A phenylalanine, set in a loop among small and greasy neighbours, was the landmark of this site on MabA, a bacterial 3-oxoacyl-[acyl-carrier-protein] reductase. The binder was a minibinder of 73 residues.

Target sequence: MTRVAVVTGGASGMGEATCHELGRRGHAVAVLDLDEVAAQRVVDSLRADGVSALAVGVDVSDHAAVGEAFAKVRTELGPVHILVTSAGMVAFAPSIEITPADWKRVIDVNLTGTFYCCQSALPDMIEAGWGRIVMISSSSAQRGSPGMAHYAASKGALISLTKSFAREYGPTGITVNNIPPSGIETPMQHQSQAEGHLPPNEQMAASIPIGHLGTGDDIAAAVGFLCSEEAGFITGQTLGVNGGSVM

Starting binder: GIDFDLFALALISHIEDPKAKEEVEKLTKEAKEADAKGDKKEVEEAKEFFAIMLYIFSGIASPSSVEFPLSSS

Backbone model:
Amino acid sequence: MTRVAVVTGGASGMGEATCHELGRRGHAVAVLDLDEVAAQRVVDSLRADGVSALAVGVDVSDHAAVGEAFAKVRTELGPVHILVTSAGMVAFAPSIEITPADWKRVIDVNLTGTFYCCQSALPDMIEAGWGRIVMISSSSAQRGSPGMAHYAASKGALISLTKSFAREYGPTGITVNNIPPSGIETPMQHQSQAEGHLPPNEQMAASIPIGHLGTGDDIAAAVGFLCSEEAGFITGQTLGVNGGSVM
Amino acid sequence: GIDFDLFALALISHIEDPKAKEEVEKLTKEAKEADAKGDKKEVEEAKEFFAIMLYIFSGIASPSSVEFPLSSS
């Protein structure tokens, strides 16, 4: 069944891969990203494959701008029934050096921005009696990471938010899940590897039980499944996609 | 300044492979030496390394969304 999907952070990385997977599954795709030019390039690629798509430049931490972005999606593509929140930022500092401003910025983008997008999408899903929300969390939310207290807190909060929304909106046919990725390669690493600045993928993947790094397509496949009709009994869950590196 | 030792600690906490850990430690040492002598090109290369590695192991949506909290601009 064709749905309108919003992917935040959809202009690059796992978000971009997710846009293509949802398009391949027959969905219309709204690519929301801070970088509207990059979002438009993804939309151009989707449209070349016959996918109805729209690019919207938006800072997810801006409540009014999020509302306007979702209104534009509704006008141009239709009511929103799939939401994937992949927009986020990482920050890194010793915990005792994290300033109030740094803390607030990470929380505003990763947690507050995710909440604003869910808030904007939920009315359409409630009206339809059907919806899918998939939040991209992090392995740092599962195990923590030195130097990333604000990031880990913001992504850990998404795991709790998943559960709260799942319980509140399950009766309306909406499922809410999160995916904490780990061990996912990026095209940018290939140049650094060719220049000798990074080890080859085989060496980096030696401790991953599956024996190789994943790709954005591995995340996208899990998202696509969770957004399908068949996934309607899966809600409130944390689905690690990490080749077995986090259990 | 940029705390490359903390970056290394964070990355090593996600890495099991001894060769990958050794490479992180090597590049961290090179980054610290470059920073100490003001080699801006090598410092920027080290920032790129850490951004890519954090993307891989932290599950960040895109390397272009990685922000170093202590810019040396």

All structures and outcomes here were computed, and none was measured in an experiment.

## Round 1: position 58

The first replacement was S to V at position 58, in binder helix 3. The serine's contacts were unknown, since the starting design could not be placed reliably on the target. The predicted binding outlook was positive, and this variant became the running best. The V58 backbone hydrogen-bonded to target S138 and S139. A compact, branched side chain may have helped seat that backbone.

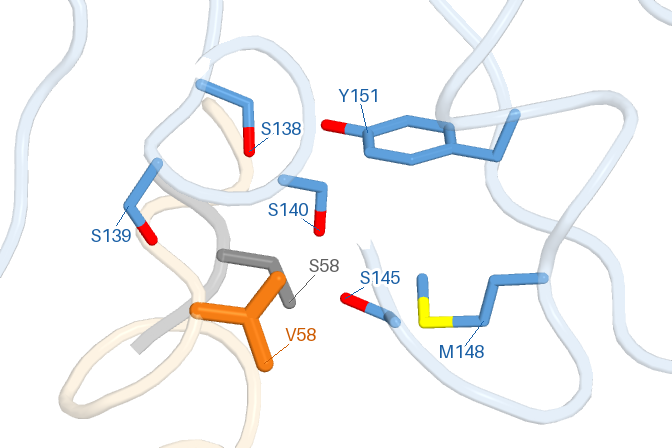
S to V at position 58 near target S138, S139 and M148, with the old side chain gray, the new one orange and target residues blue. Throughout, dashed lines are the polar contacts of just the one model drawn; the description keeps to bonds found in a majority of the models.

## Round 2: position 9

In helix 1, binder L9 rested against target P146. With L to Q at position 9, the design was predicted to bind much like the running best, so leucine stayed. Glutamine still lay on P146, probably because its methylene groups could also cover the proline ring.

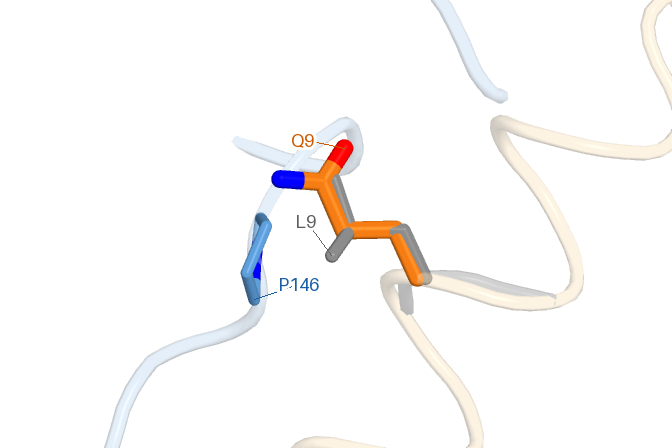
L to Q at position 9, beside target P146.

## Round 3: position 14

H to R at position 14 replaced a helix 1 histidine that hydrogen-bonded to target S139 and S145 and leaned on S139 and R143. The computed call was unfavorable. Arginine kept those contacts but brought a positive charge close to target R143, a likely source of repulsion. Binder A10 also lost target M148, and binder D17 its backbone hydrogen bond to target S207.

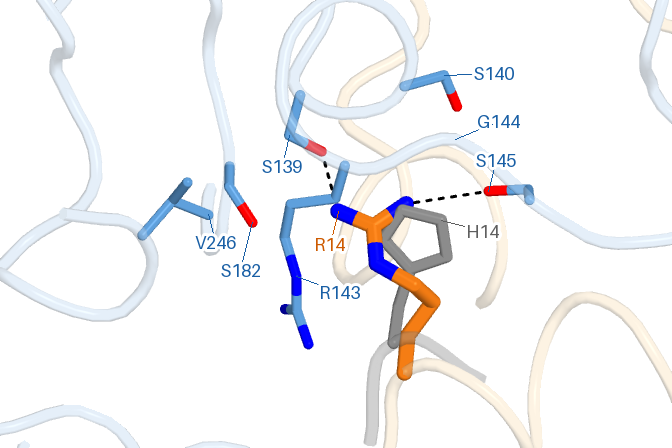
H to R at position 14, with target S139, R143 and S145.

## Round 4: position 48

Binder E48, in helix 3, only grazed target M188. For E to D at position 48, the predicted outlook was neutral, and glutamate stayed. The shorter aspartate made no lasting contact, but there had apparently been little to lose.

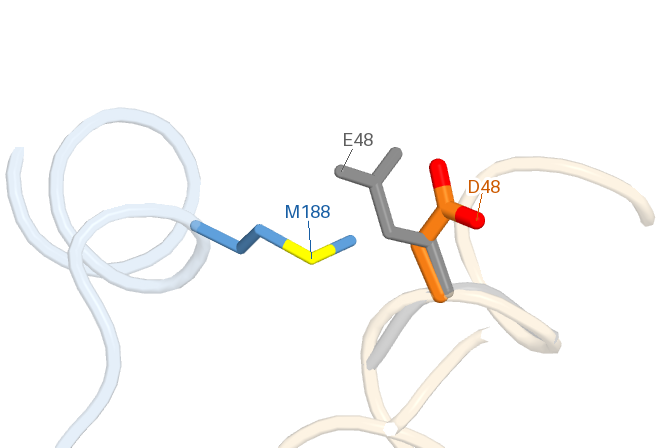
E to D at position 48, near target M188.

## Round 5: position 66

Binder V66, a loop residue, lay against target V90. Swapping V to W at position 66 left modelled binding about level, and valine stayed. Tryptophan hardly reached V90, while contacts shifted elsewhere: binder L6 and A10 traded target A93 and M148, respectively, for P146. Gains and losses may have cancelled.

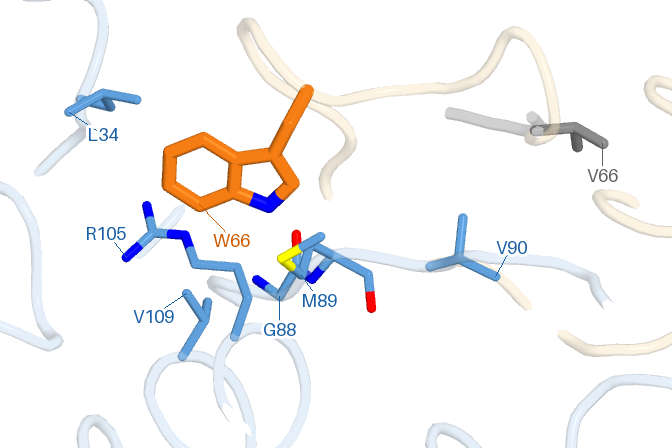
V to W at position 66 near target M89, V90 and R105, with the old binder laid onto the new pose.

## Round 6: position 58

V to T at position 58 changed the residue whose backbone bonded to target S138 and S139. The prediction was neutral, so valine remained. Threonine kept backbone hydrogen bonds to both serines and touched target M148, although the bond to the S139 backbone was lost. Threonine shares valine's branched shape and serine's hydroxyl, which suggested that shape mattered more than polarity here.

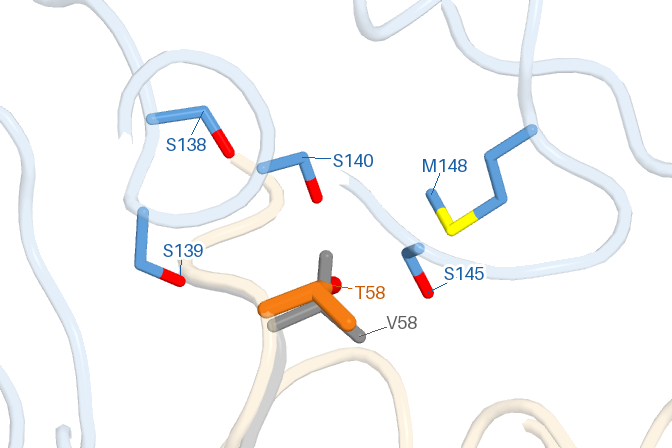
V to T at position 58, with target S138, S139 and M148.

## Round 7: position 56

Binder I56, in helix 3, shared a main-chain hydrogen bond with target G183 and nestled against M204 and L213. The computed outlook for I to L at position 56 was neutral, and isoleucine stayed. Leucine preserved these contacts and added packing against target G183 and I184, while binder F49 lost target S192 and H197. Either aliphatic isomer seemed to suit this hydrophobic patch.

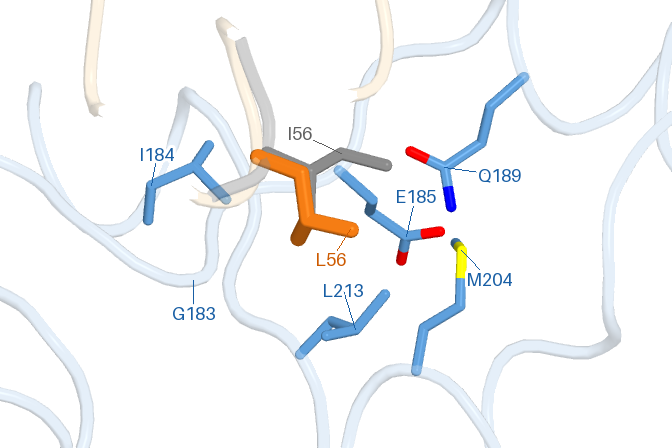
I to L at position 56, among target G183, I184, M204 and L213.

## Round 8: position 58

V to R at position 58 returned to the valine whose backbone held target S138 and S139. The design ended up a weaker predicted binder. It had no dependable pose, so contacts could not explain the result. A long, charged side chain plausibly did not fit where valine and threonine had.

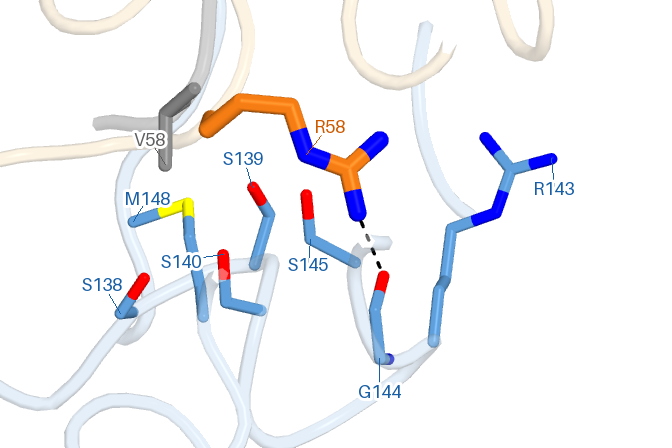
V to R at position 58, with target S138, S139 and R143.

## Round 9: position 54

Binder L54, in helix 3, pressed against the landmark phenylalanine, target F92. L to K at position 54 was evaluated, and the prediction was unfavorable. This variant could not be positioned with confidence either. One possible reason was the cost of stripping water from a charged lysine beside a nonpolar surface.

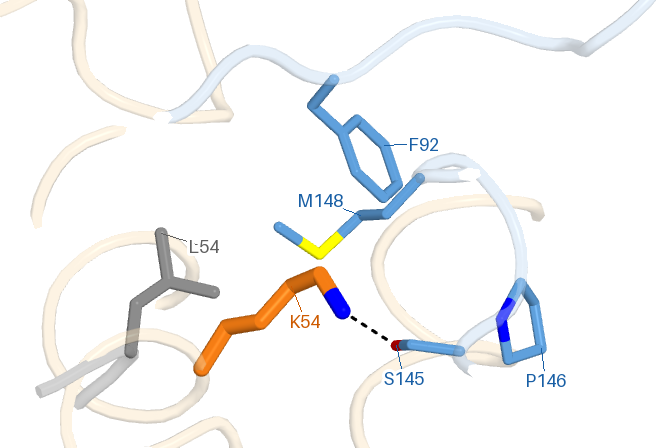
L to K at position 54, near target F92, P146 and M148.

## Round 10: position 7

Binder F7 met target F92 from helix 1. For F to W at position 7, the expected effect on binding was neutral, and the running best was unchanged. Tryptophan also lay against F92, and its larger ring system found no new partner.

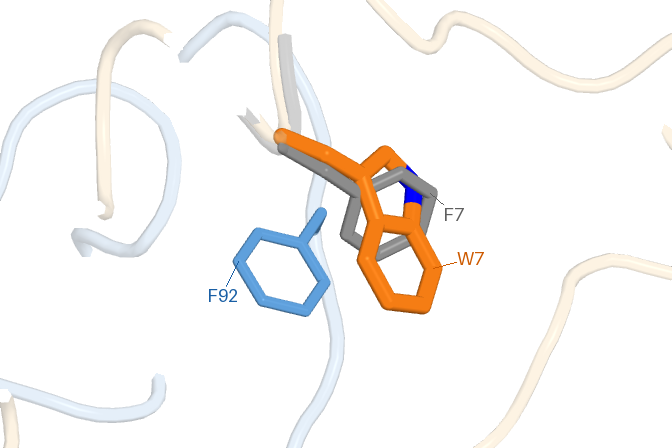
F to W at position 7, beside target F92.

## Round 11: position 7

F to L at position 7 made the same contact with target F92 aliphatic. The design emerged as a far stronger predicted binder and became the running best.

Leucine still touched F92. Elsewhere, binder S13 gained a backbone hydrogen bond to target R143 and binder M53 reached target M204, though some contacts were lost and binder E45 neared the like-charged target E195. Since both aromatic residues had fared alike, the smaller leucine may have let the helix settle better. The contacts alone did not explain so large a gain.

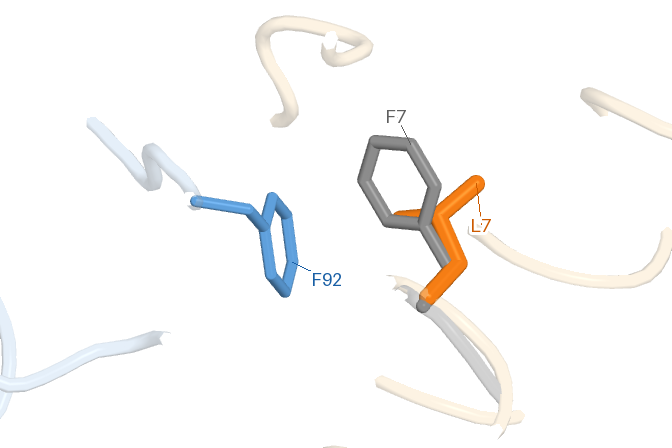
F to L at position 7, beside target F92.

## Round 12: position 61

Binder A61, in the loop after helix 3, shared a main-chain hydrogen bond with target M14. The computed verdict on A to F at position 61 was strongly unfavorable. Phenylalanine touched target G9 and S86, but the hydrogen bond was gone. Accommodating the ring probably pushed the backbone away from its partner.

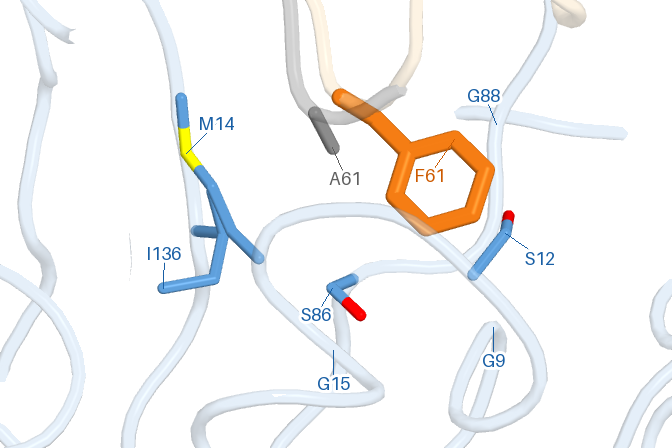
A to F at position 61, among target G9, M14 and S86.

## Round 13: position 56

I to E at position 56 replaced an isoleucine that now packed against target G183, M204 and L213. The predicted outlook was negative. Glutamate kept the main-chain bond to G183 and added hydrogen bonds to the backbone of target I184 and T186, but left M204 and L213. The polar contacts apparently could not repay the lost hydrophobic packing.

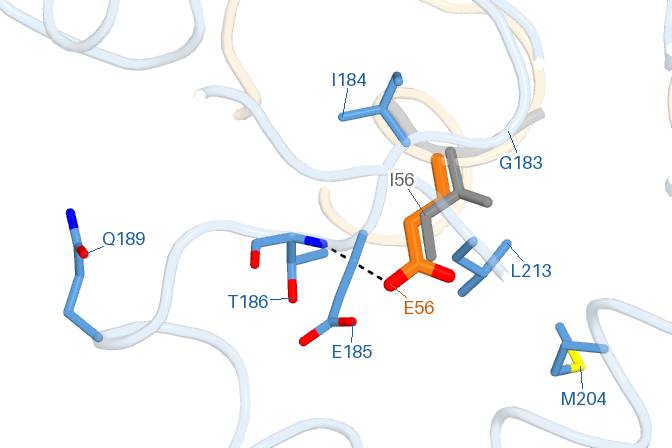
I to E at position 56, with target I184, T186, M204 and L213.

## Round 14: position 10

Binder A10, in helix 1, sat against target F92 and M148. With A to L at position 10, modelled binding became far weaker. Leucine touched the same residues, but binder H14 lost its hydrogen bond and packing with target S139, and binder D17 its bond to target S207. The extra bulk likely wedged the helix out of position.

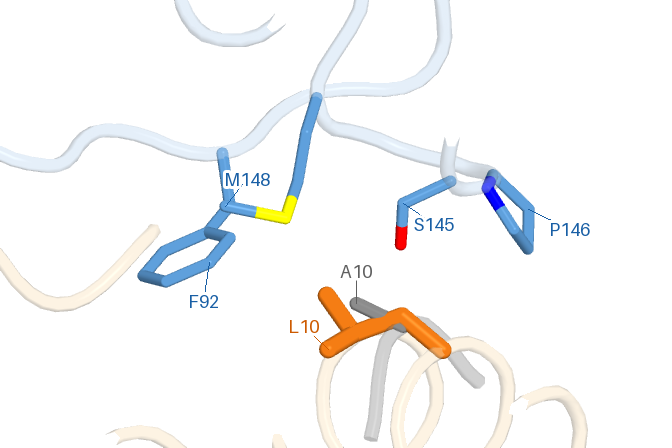
A to L at position 10, near target F92 and M148.

## Round 15: position 20

Binder A20, in helix 2, only brushed target Q203. A to L at position 20 received a favorable prediction and was carried into the running best. Leucine reached target P199, Q203 and M204, presumably filling space that alanine had left empty. Binder E45 was also no longer close to target E195, although binder S13 lost its bond to target R143. Compared with position 10, the same replacement seemed to have room here.

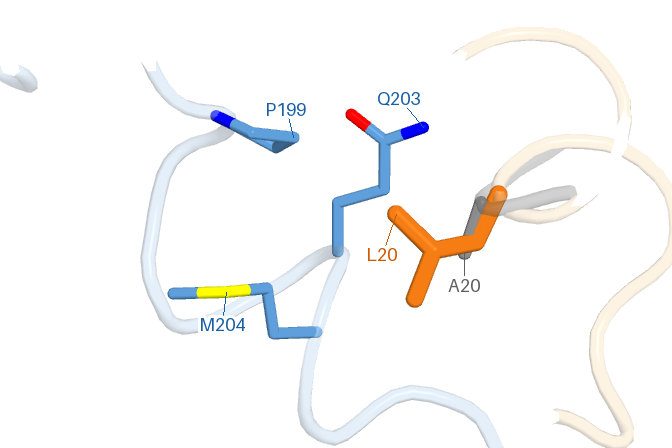
A to L at position 20, with target P199, Q203 and M204.

## Round 16: position 23

Binder E23, also in helix 2, made glancing contact with target P199 and Q203. The modelled outlook for E to Q at position 23 was neutral, and glutamate stayed. Glutamine hydrogen-bonded to Q203, perhaps merely replacing a bond to water.

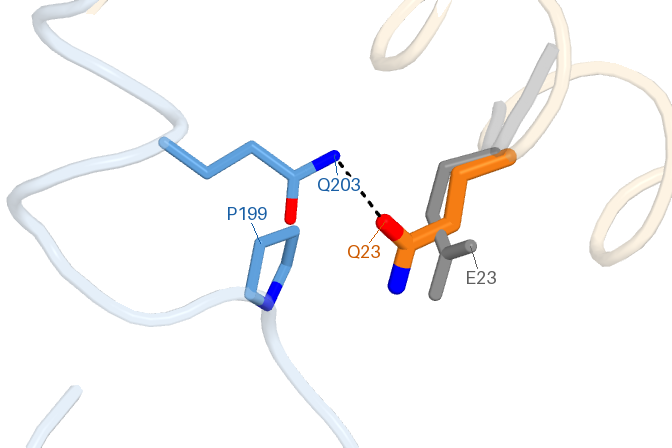
E to Q at position 23, near target P199 and Q203.

## Round 17: position 45

Binder E45, in helix 3, scarcely reached target H197. After E to D at position 45, the design was expected to bind like the running best, which was retained. Aspartate's contact was just as faint, suggesting that the acid's length mattered little.

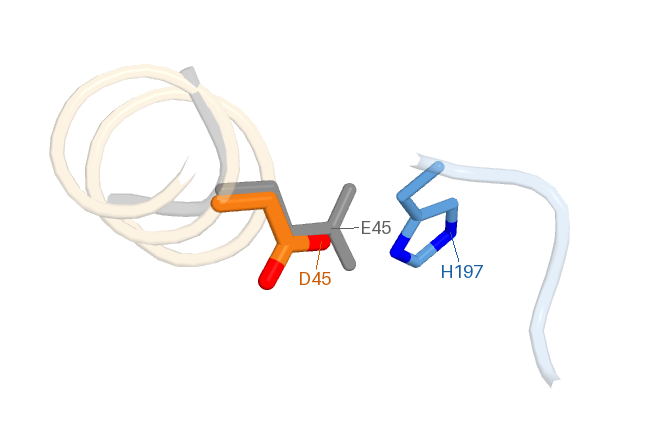
E to D at position 45, beside target H197.

## Round 18: position 56

I to Y at position 56 put an aromatic ring where isoleucine met target G183, M204 and L213. The predicted effect was strongly unfavorable. Tyrosine kept those partners, added target I184 and I208, and hydrogen-bonded to the M204 backbone. However, binder E16, D17 and L20 lost their packing against target S207, A206 and M204, respectively. The ring probably made room for itself at their expense.

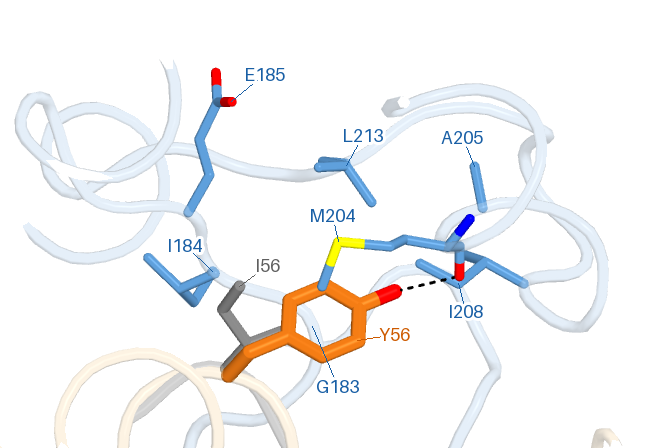
I to Y at position 56, among target G183, M204, I208 and L213.

## The overall best and what the target favored

The overall best carried S to V at position 58, F to L at position 7 and A to L at position 20. It was predicted to bind far better than the start, with a confidently modelled interface.

Final binder: GIDFDLLALALISHIEDPKLKEEVEKLTKEAKEADAKGDKKEVEEAKEFFAIMLYIFVGIASPSSVEFPLSSS

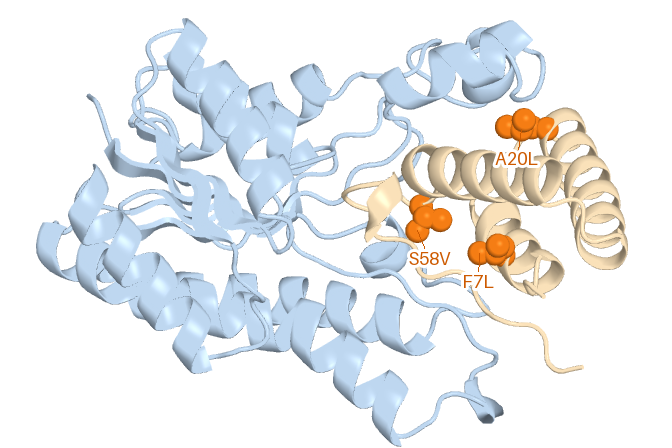
The whole final complex, with the target pale blue, the binder pale orange and side chains that differ from the start as orange spheres.

The predictions favored nonpolar side chains of modest size around target F92: leucine over an aromatic at binder position 7, alanine over leucine at 10, and leucine over lysine at 54. Around target M204 they favored leucine at binder position 20 and isoleucine or leucine at 56, where an acid or a bulky ring fared worse.

Many polar contacts ran through the binder's backbone. There the predictions preferred compact, branched valine or threonine at 58, beside target S138 and S139, and a small alanine at 61, beside target M14. Histidine at binder position 14 supplied hydrogen bonds without setting arginine's charge against target R143.

Binder positions 9, 23, 45, 48 and 66 tolerated the replacements tried. What the predictions disfavored was charge on hydrophobic patches, like charge beside target R143, and added bulk at binder positions 10, 56, 58 and 61, even when it brought new contacts.